Side-chain requirements of a nanobody directed at a DUF559 protein

The target is a DUF559 domain-containing protein from Deinococcus, possibly represented here by a single domain. Its sequence is: MTPEEALLWRHLRGKKLGVSFRRQEPMGRYVADFVCYEQSLVIELDGSQHLNSEADRQRDADMAEHGFETLRFWNHEIRNNLSGVLERIQQTLEARGEL

The site spans helix, strand and loop, and is approached by a nanobody with this starting sequence: EVQLVESGGGLVQPGRSLTLSCAASGFTFSEYRMGWYRQAPGKQRELVAAIYERYPYYADSVKGRFTISRDNAKNSIYLQMNSLRPEDTALYYCAALRTSTWTSYWGQGTQVTVSS

The two are predicted to dock like this:
């Protein structure tokens, strides 16, 4: 688990955003950094992974077939704008849960 | 052999209710995310509702009207459909997903028709 993953986990664990997350969750050939089954939301933290954009699209499409939305954040966003990351996660959870 | 058997479909008037059931066998039911999908003629199949452990999920188009539930003792899931609309007309499929292996199974579907 990377430092950025550990930092985000401290704010996701214990239903701090009102829903349960799991970390490092096996999902077939993929391992999700974080998943909220209650809102079918996957969160992925990426380093400099620009070269893997086709693999990312395929992973997201596989997840979407079964109703999982994927939010991706760069590790530098976690380090430098954690409040913005948490706000976007919260807004996404509210949109999926309210409607 | 894995089996998912849907029942409870039928013809109903708009505004009425139906309950769909899906009985599962051939796998360890508690390990699977279970879901209801629907497909209208000429349209793509869409997820309607799903439940993993105790966590339900609903598509926006059905939220507030449909309720999914799960009974692990009976290896069954249910979809309570209230306030039915003509656009809910579709073939409804039960599906099972084992998230750890990303393995899915599908039922044959039960028809729901909402019409005057």
């Amino acid at each position: 688990m990377t430092p950025e993953e550990a930092l985000l986990w401290r704010h996701l664990r214990g239903k701090k955003l009102g829903v349960s997350f799991r970390r490092q969750e096996p999902m077939g050939r993929y391992v999700a950094d974080f998943v909220c089954y209650e809102q079918s939301l996957v969160i992925e933290l990426d380093g400099s992974q620009h070269l893997n954009s086709e693999a990312d699209r395929q992973r997201d499409a596989d997840m979407a077939e079964h109703g999982f939305e994927t939010l991706r954040f760069w590790n530098h966003e976690i380090r430098n704008n954690l409040s913005g990351v948490l706000e976007r996660i919260q807004q996404t959870l509210e949109a999926r849960g309210e409607l | 052999e894995v089996q998912l058997v849907e029942s409870g479909g039928g013809l109903v008037q708009p505004g009425r209710s139906l309950t769909l059931s899906c009985a599962a066998s051939g796998f360890t039911f508690s390990e699977y995310r279970m879901g209801w999908y629907r497909q209208a003629p000429g349209k793509q199949r869409e997820l309607v509702a799903a439940i993993y452990e105790r966590y339900p999920y609903y598509a926006d188009s059905v939220k507030g009207r449909f309720t999914i539930s799960r009974d692990n003792a009976k290896n069954s899931i249910y979809l309570q459909m209230n306030s039915l609309r003509p656009e809910d007309t579709a073939l409804y499929y039960c599906a099972a997903l084992r998230t750890s292996t990303w393995t899915s199974y599908w039922g044959q579907g039960t028809q729901v028709t909402v019409s005057s």

On the target, helical Asp62, Met63 and His66 lie alongside the strand residues Glu25 to Met27 and the loop residues Arg22, Gly28, Tyr37, Glu38, Gly67 and Phe68. The binder reaches them mainly through its variable loops, CDR1, CDR2 and CDR3. All structures and binding changes described here are computed, not measured. Each mutant is compared with the parent, the best design up to that point, and its swaps are carried forward only if it replaces that parent.

Y52F/T99N alters two binder residues that rest against target Tyr37. Tyr52 lies in CDR2, while Thr99 in CDR3 also hydrogen-bonds to that tyrosine and pairs backbones with target Gly28. The mutant should bind far less avidly than the parent. No reliable complex emerges, so the loss cannot be assigned to either the missing hydroxyl at 52 or the more polar amide at 99.

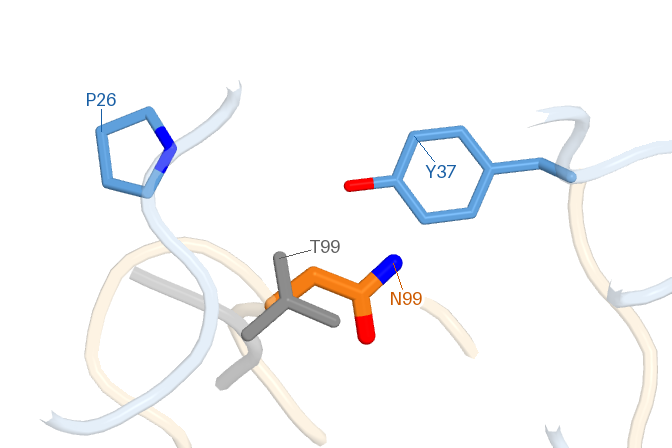
T99N beside target Pro26 and Tyr37, with the old side chain gray, the new one orange and target residues blue, as in all close-ups. Dashes in these pictures mark polar contacts in a single prediction; some don't hold up in repeat predictions, and the text doesn't count them.

Y55F/S100P changes CDR2 Tyr55, which leans on target Glu38, and CDR3 Ser100, whose backbone bonds to that of target Gly28. Predicted recognition of the target is poorer. The new contacts are uncertain. Proline restricts the backbone and may not suit this version of CDR3, but neither swap is tested alone.

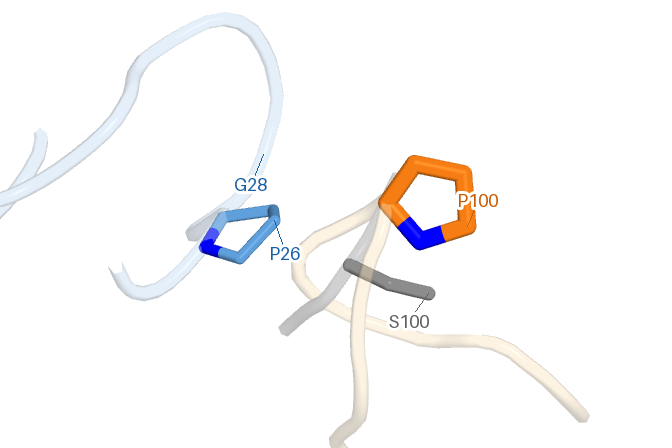
S100P beside target Pro26 and Gly28.

R33M/S100G again changes Ser100, along with CDR1 Arg33, which hydrogen-bonds to the target's Ser40 and His66 backbone and touches its Phe68. The pair presumably makes the binder far inferior to the parent. Its placement is unresolved, but methionine cannot reproduce arginine's hydrogen bonds, and glycine may loosen CDR3.

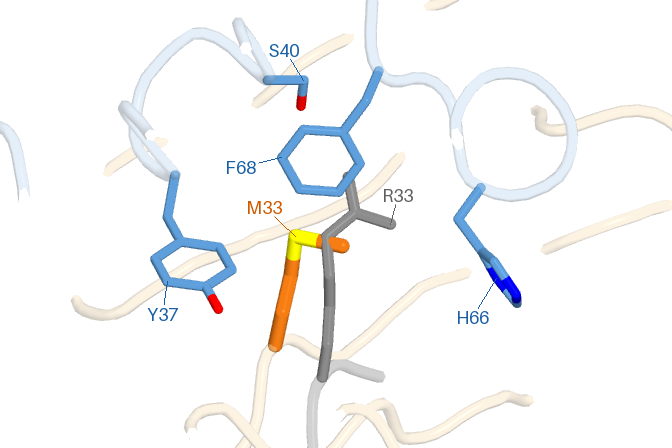
R33M with target Tyr37, Ser40, His66 and Phe68.

S100T/W102Y adds a methyl group at 100 and replaces CDR3 Trp102, which covers target Met27, Met63, His66 and Phe68. This variant is predicted to lose affinity. It has no dependable binding mode, and one possibility is that tyrosine spans too little of this largely nonpolar patch.

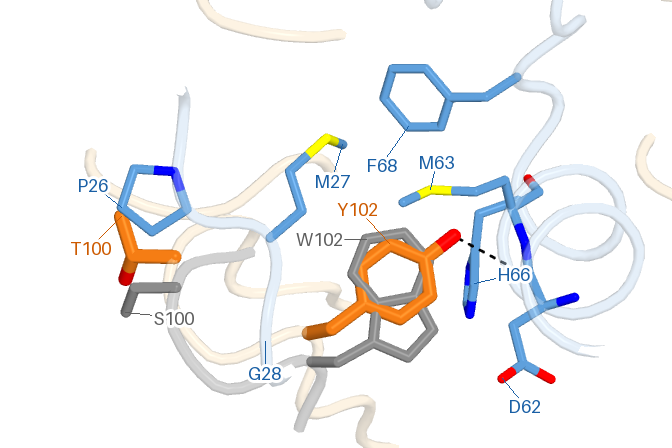
W102Y and S100T with target Pro26, Met27, Gly28, Asp62, Met63, His66 and Phe68.

W102K/S104N replaces the same tryptophan and CDR3 Ser104, which only grazes target His66. The mutant should bind much less avidly than the parent. No contacts can be assigned with confidence, although a flexible, charged lysine seems a poor substitute for a flat ring against two methionines.

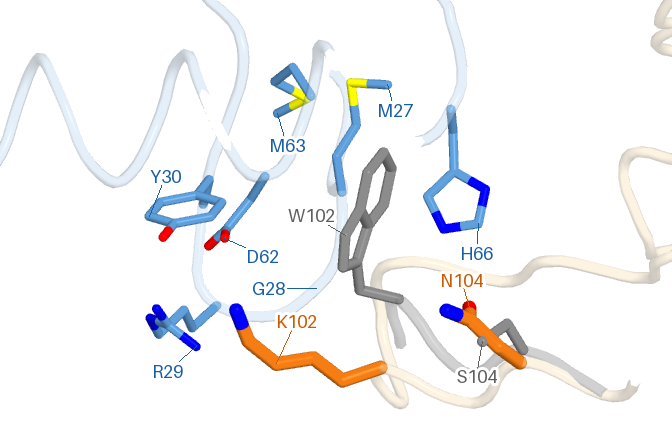
W102K and S104N laid onto the parent's pose, near target Met27, Asp62, Met63 and His66.

Y52W/W102S enlarges the binder's ring beside target Tyr37 and removes the one over the methionines. Recognition is expected to be far poorer. The geometry remains undetermined. Serine probably leaves the nonpolar patch uncovered, and the bulk at 52 may add its own cost.

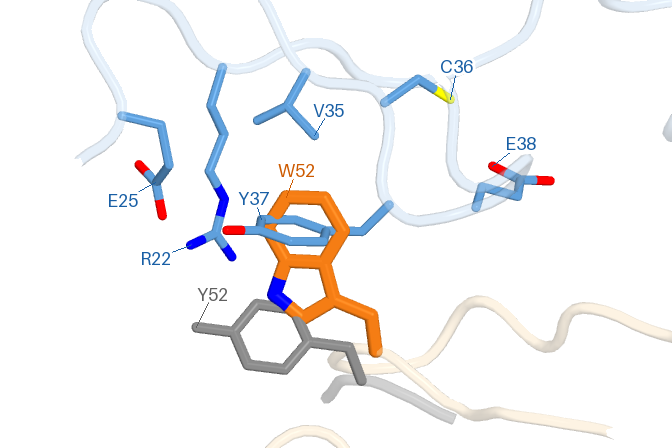
Y52W laid onto the parent's pose, near target Arg22, Glu25, Tyr37 and Glu38.

L97D/T101V changes two CDR3 residues: Leu97, which lies against target His66, and Thr101, which skims target Gly28. In terms of binding, the result is presumably much inferior to the parent. No trustworthy arrangement is found. Burying a carboxylate in place of leucine is a plausible penalty, though valine may contribute.

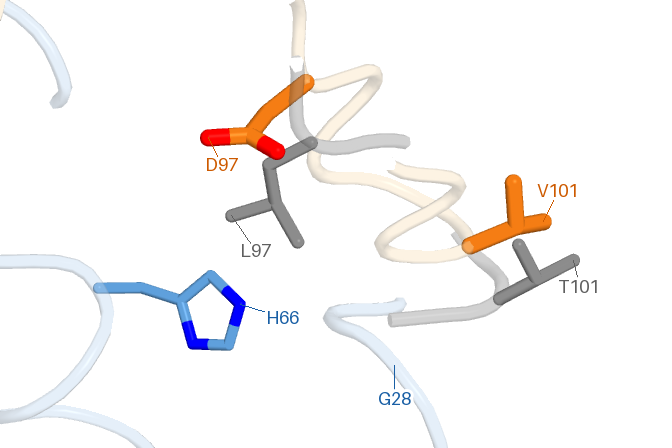
L97D and T101V with target Gly28 and His66.

R33Y/T99L replaces the arginine that bonds to target Ser40 and His66 and the threonine that bonds to target Tyr37. The variant loses predicted affinity. Its interface is too uncertain to read, but both swaps plausibly give up side-chain hydrogen bonds without adequate packing in return.

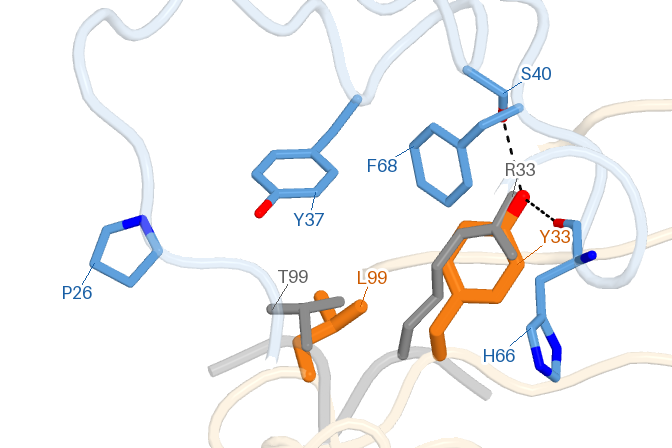
T99L and R33Y with target Pro26, Tyr37, Ser40, His66 and Phe68.

T99F/S100E changes both CDR3 residues that pair with the backbone of target Gly28. The mutant should bind more avidly than the parent, and it becomes the new parent. Both backbone bonds survive. Phe99 cannot hydrogen-bond to target Tyr37 but lies against it and Phe68, while binder Arg33 loses target Ser40 and Phe68. Aromatic packing probably repays the lost bonds, although Glu100 may share the credit.

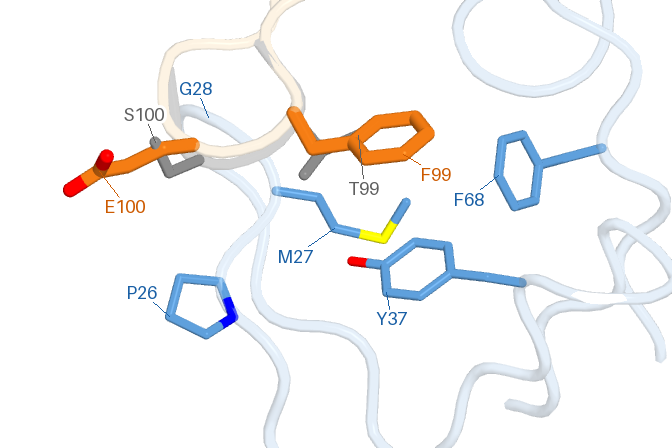
T99F and S100E with target Pro26, Met27, Gly28, Tyr37 and Phe68.

Y57L replaces a CDR2 tyrosine that, in this parent, only brushes target Ser40, Gly67 and Arg96. Predicted recognition is far better, and the swap is carried forward. Leu57 settles against target Gly67, and binder Phe99 gains contact with target Met27 and His66. A smaller nonpolar side chain may allow a closer approach to the exposed glycine backbone. This apparently outweighs some costs: binder Lys63 loses its bond to the backbone of target Arg96, Trp102 leaves target Phe68, and binder Glu53 nears the like-charged target Glu38.

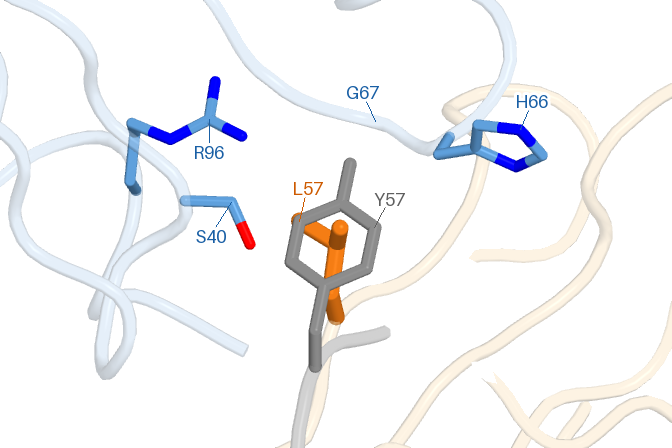
Y57L with target Ser40, His66, Gly67 and Arg96.

L97I/E100P alters the leucine against target His66 and binder Glu100. That glutamate now forms a salt bridge with target Arg22, touches its Tyr37 and lies near its Glu25, while keeping the Gly28 bond. The swaps presumably leave binding on par with the parent, which is retained. Ile97 still meets His66, Pro100 rests on Glu25, and Trp102 regains target Phe68. Such packing may offset the loss of the salt bridge, both backbone bonds to Gly28 and some contact by binder Arg33 and Phe99.

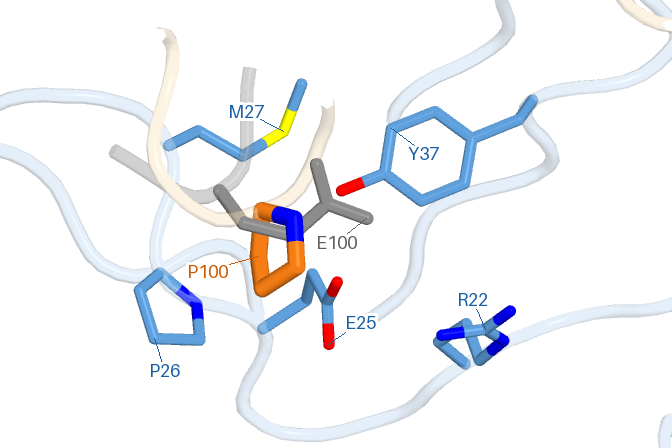
E100P with target Arg22, Glu25, Pro26, Met27 and Tyr37.

R33L/P56Y changes Arg33, which lies along target His66 and bonds to its backbone, and CDR2 Pro56, which has no consistent target contact. The variant is predicted to lose much of its affinity. No credible complex is obtained. Leucine cannot donate the hydrogen bond, and removing proline may also reshape CDR2.

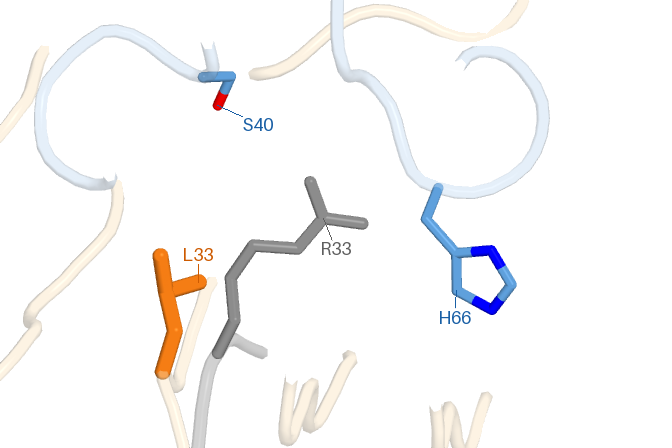
R33L with target Ser40 and His66.

Y52V removes the CDR2 ring that lies across target Tyr37 and Glu38. The mutant should bind far less avidly than the parent. Although its position on the target is unclear, this single swap isolates the importance of Tyr52. Valine is probably too short to fill the same space.

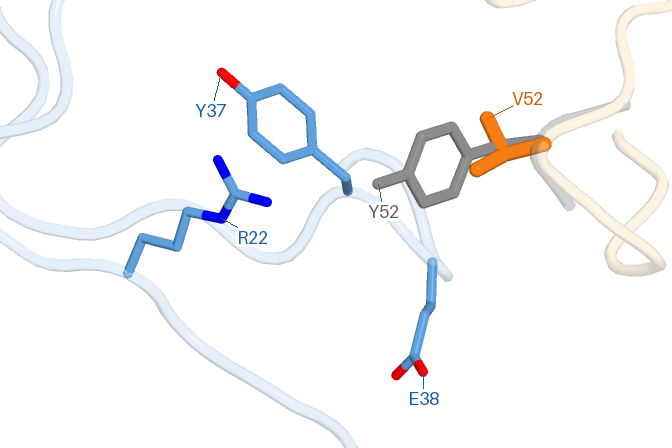
Y52V with target Arg22, Tyr37 and Glu38.

Y55F/L97I removes the hydroxyl from the ring against target Glu38 and moves a branch in the side chain against target His66. Modelled recognition is better, and both swaps pass into the parent. Phe55 and Ile97 keep the same partners, so the contacts do not explain the gain. Each swap has appeared before in another pairing, but neither has been isolated.

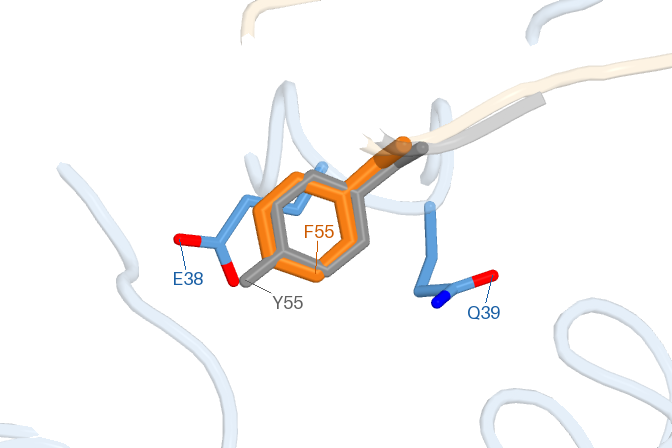
Y55F with target Glu38 and Gln39.

Y52W/F55K changes both CDR2 rings that touch target Glu38. In this parent, Tyr52 also meets target Tyr37 and hydrogen-bonds to target Arg22. The pair presumably makes the binder far inferior. Trp52 and Lys55 retain the packing partners, and framework Arg45 of the binder gains a salt bridge with target Glu65, but the bond from 52 to Arg22 disappears. Its loss may matter, as may a poorer fit of either side chain, and placing a positive charge beside Glu38 does not rescue the mutant.

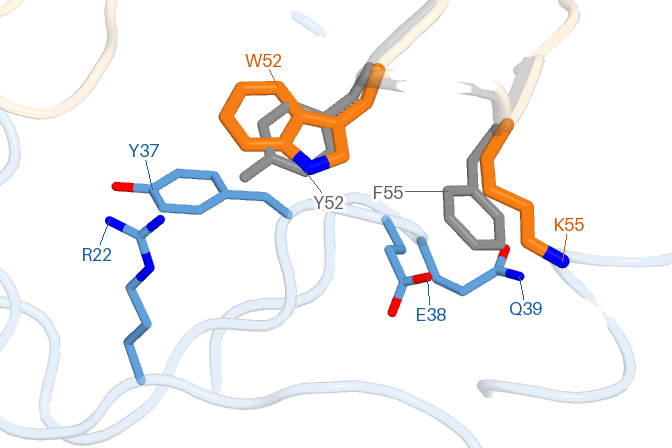
Y52W and F55K with target Arg22, Tyr37, Glu38 and Gln39.

F55V/F99I replaces the ring on target Glu38 and the ring lodged among target Met27, Tyr37, His66 and Phe68. Computed affinity falls sharply. The complex is poorly defined, but smaller, branched side chains probably cannot supply the broad surfaces of the rings. Their separate costs are unknown.

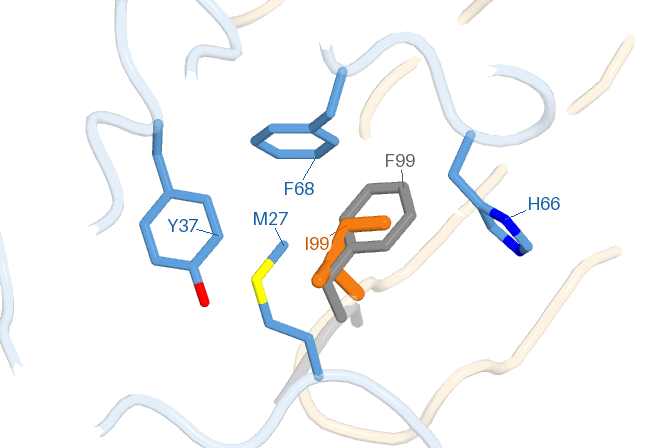
F99I with target Met27, Tyr37, His66 and Phe68.

T101L changes a CDR3 threonine in marginal contact with target Gly28. The mutant should bind less avidly than the parent. Leucine makes equally slight contact, so the interface offers no explanation. Threonine may instead support the shape of the loop.

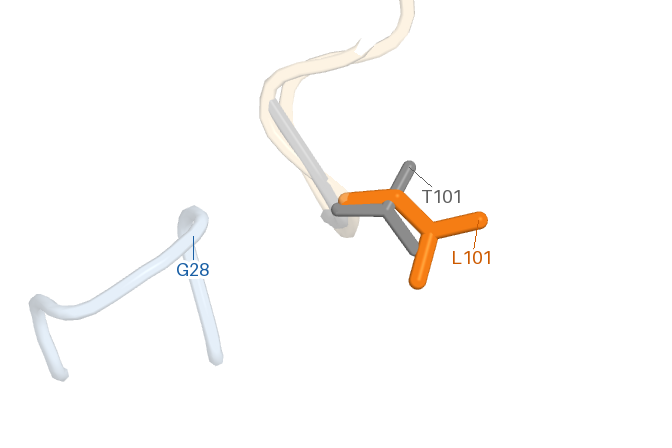
T101L beside target Gly28.

R33N/T101N puts asparagine at that same marginal position and in place of the arginine holding target His66. Recognition is predicted to be far poorer. Asn101 still skims Gly28, but Asn33 makes no lasting contact. Binder Tyr52 shifts from target Tyr37 and Glu38 to Phe68 and the His66 backbone, and binder Glu53 gains a salt bridge with target Arg22. This rearrangement suggests that arginine's reach helps keep the interface in register.

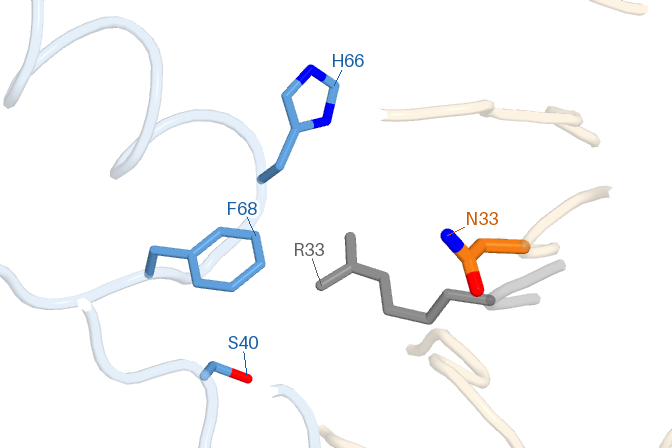
R33N with target Ser40, His66 and Phe68.

E100W/W102S replaces the glutamate paired with target Arg22 and the tryptophan now spanning target Met27, Gly28, Asp62, Met63 and His66. Binding is presumably much inferior to the parent's. Trp100 lies against target Arg22 and Tyr37 without the salt bridge or backbone bond, Ser102 scarcely reaches Gly28, and binder Arg33 loses its packing against His66. A tryptophan at 100 apparently cannot compensate for the one removed at 102.

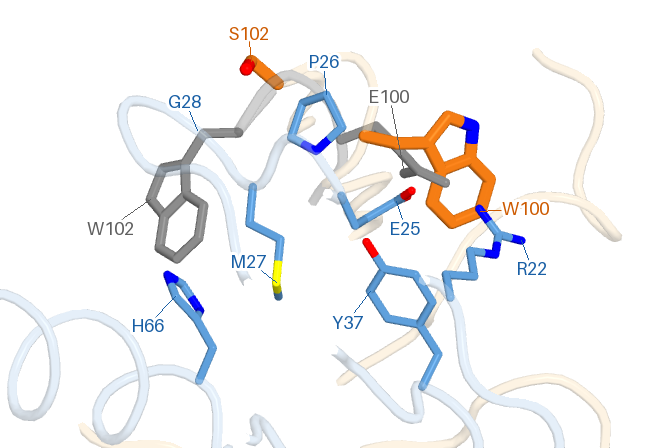
E100W and W102S with target Arg22, Glu25, Pro26, Met27, Gly28, Tyr37 and His66.

The best design overall carries Y55F/Y57L/L97I/T99F/S100E. Its interface is modelled with confidence, and it is predicted to bind far better than the starting nanobody. Its sequence is: EVQLVESGGGLVQPGRSLTLSCAASGFTFSEYRMGWYRQAPGKQRELVAAIYERFPLYADSVKGRFTISRDNAKNSIYLQMNSLRPEDTALYYCAAIRFETWTSYWGQGTQVTVSS

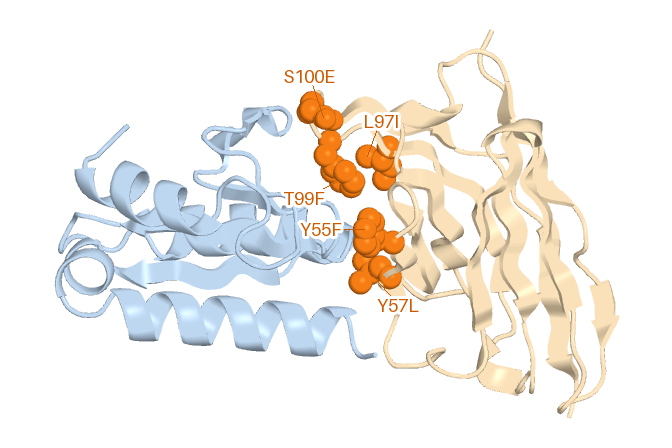
The final complex, with the target pale blue, the binder pale orange and side chains that differ from the start as orange spheres.

The predictions favor a binder that surrounds target His66 and covers the nonpolar surface beside it. CDR3 does this with phenylalanine at 99, tryptophan at 102 and isoleucine or leucine at 97, while Arg33 and the binder's own framework Tyr37, which is never varied, supply hydrogen bonds to His66. In CDR2 they favor tyrosine at 52 against target Arg22, Tyr37 and Glu38, an aromatic ring at 55 over Glu38, and leucine at 57 against target Gly67, the only gain traced to a single swap. Glutamate at 100 complements target Arg22, although proline is tolerated there alongside L97I, and threonine remains preferred at 101.

The predictions disfavor shrinking Tyr52, restoring tyrosine at 57 or placing leucine at 101. On the weaker evidence of paired swaps, they also argue against replacing Arg33 or Trp102, introducing a carboxylate at 97, or exchanging the rings at 55 and 99 for nonaromatic side chains.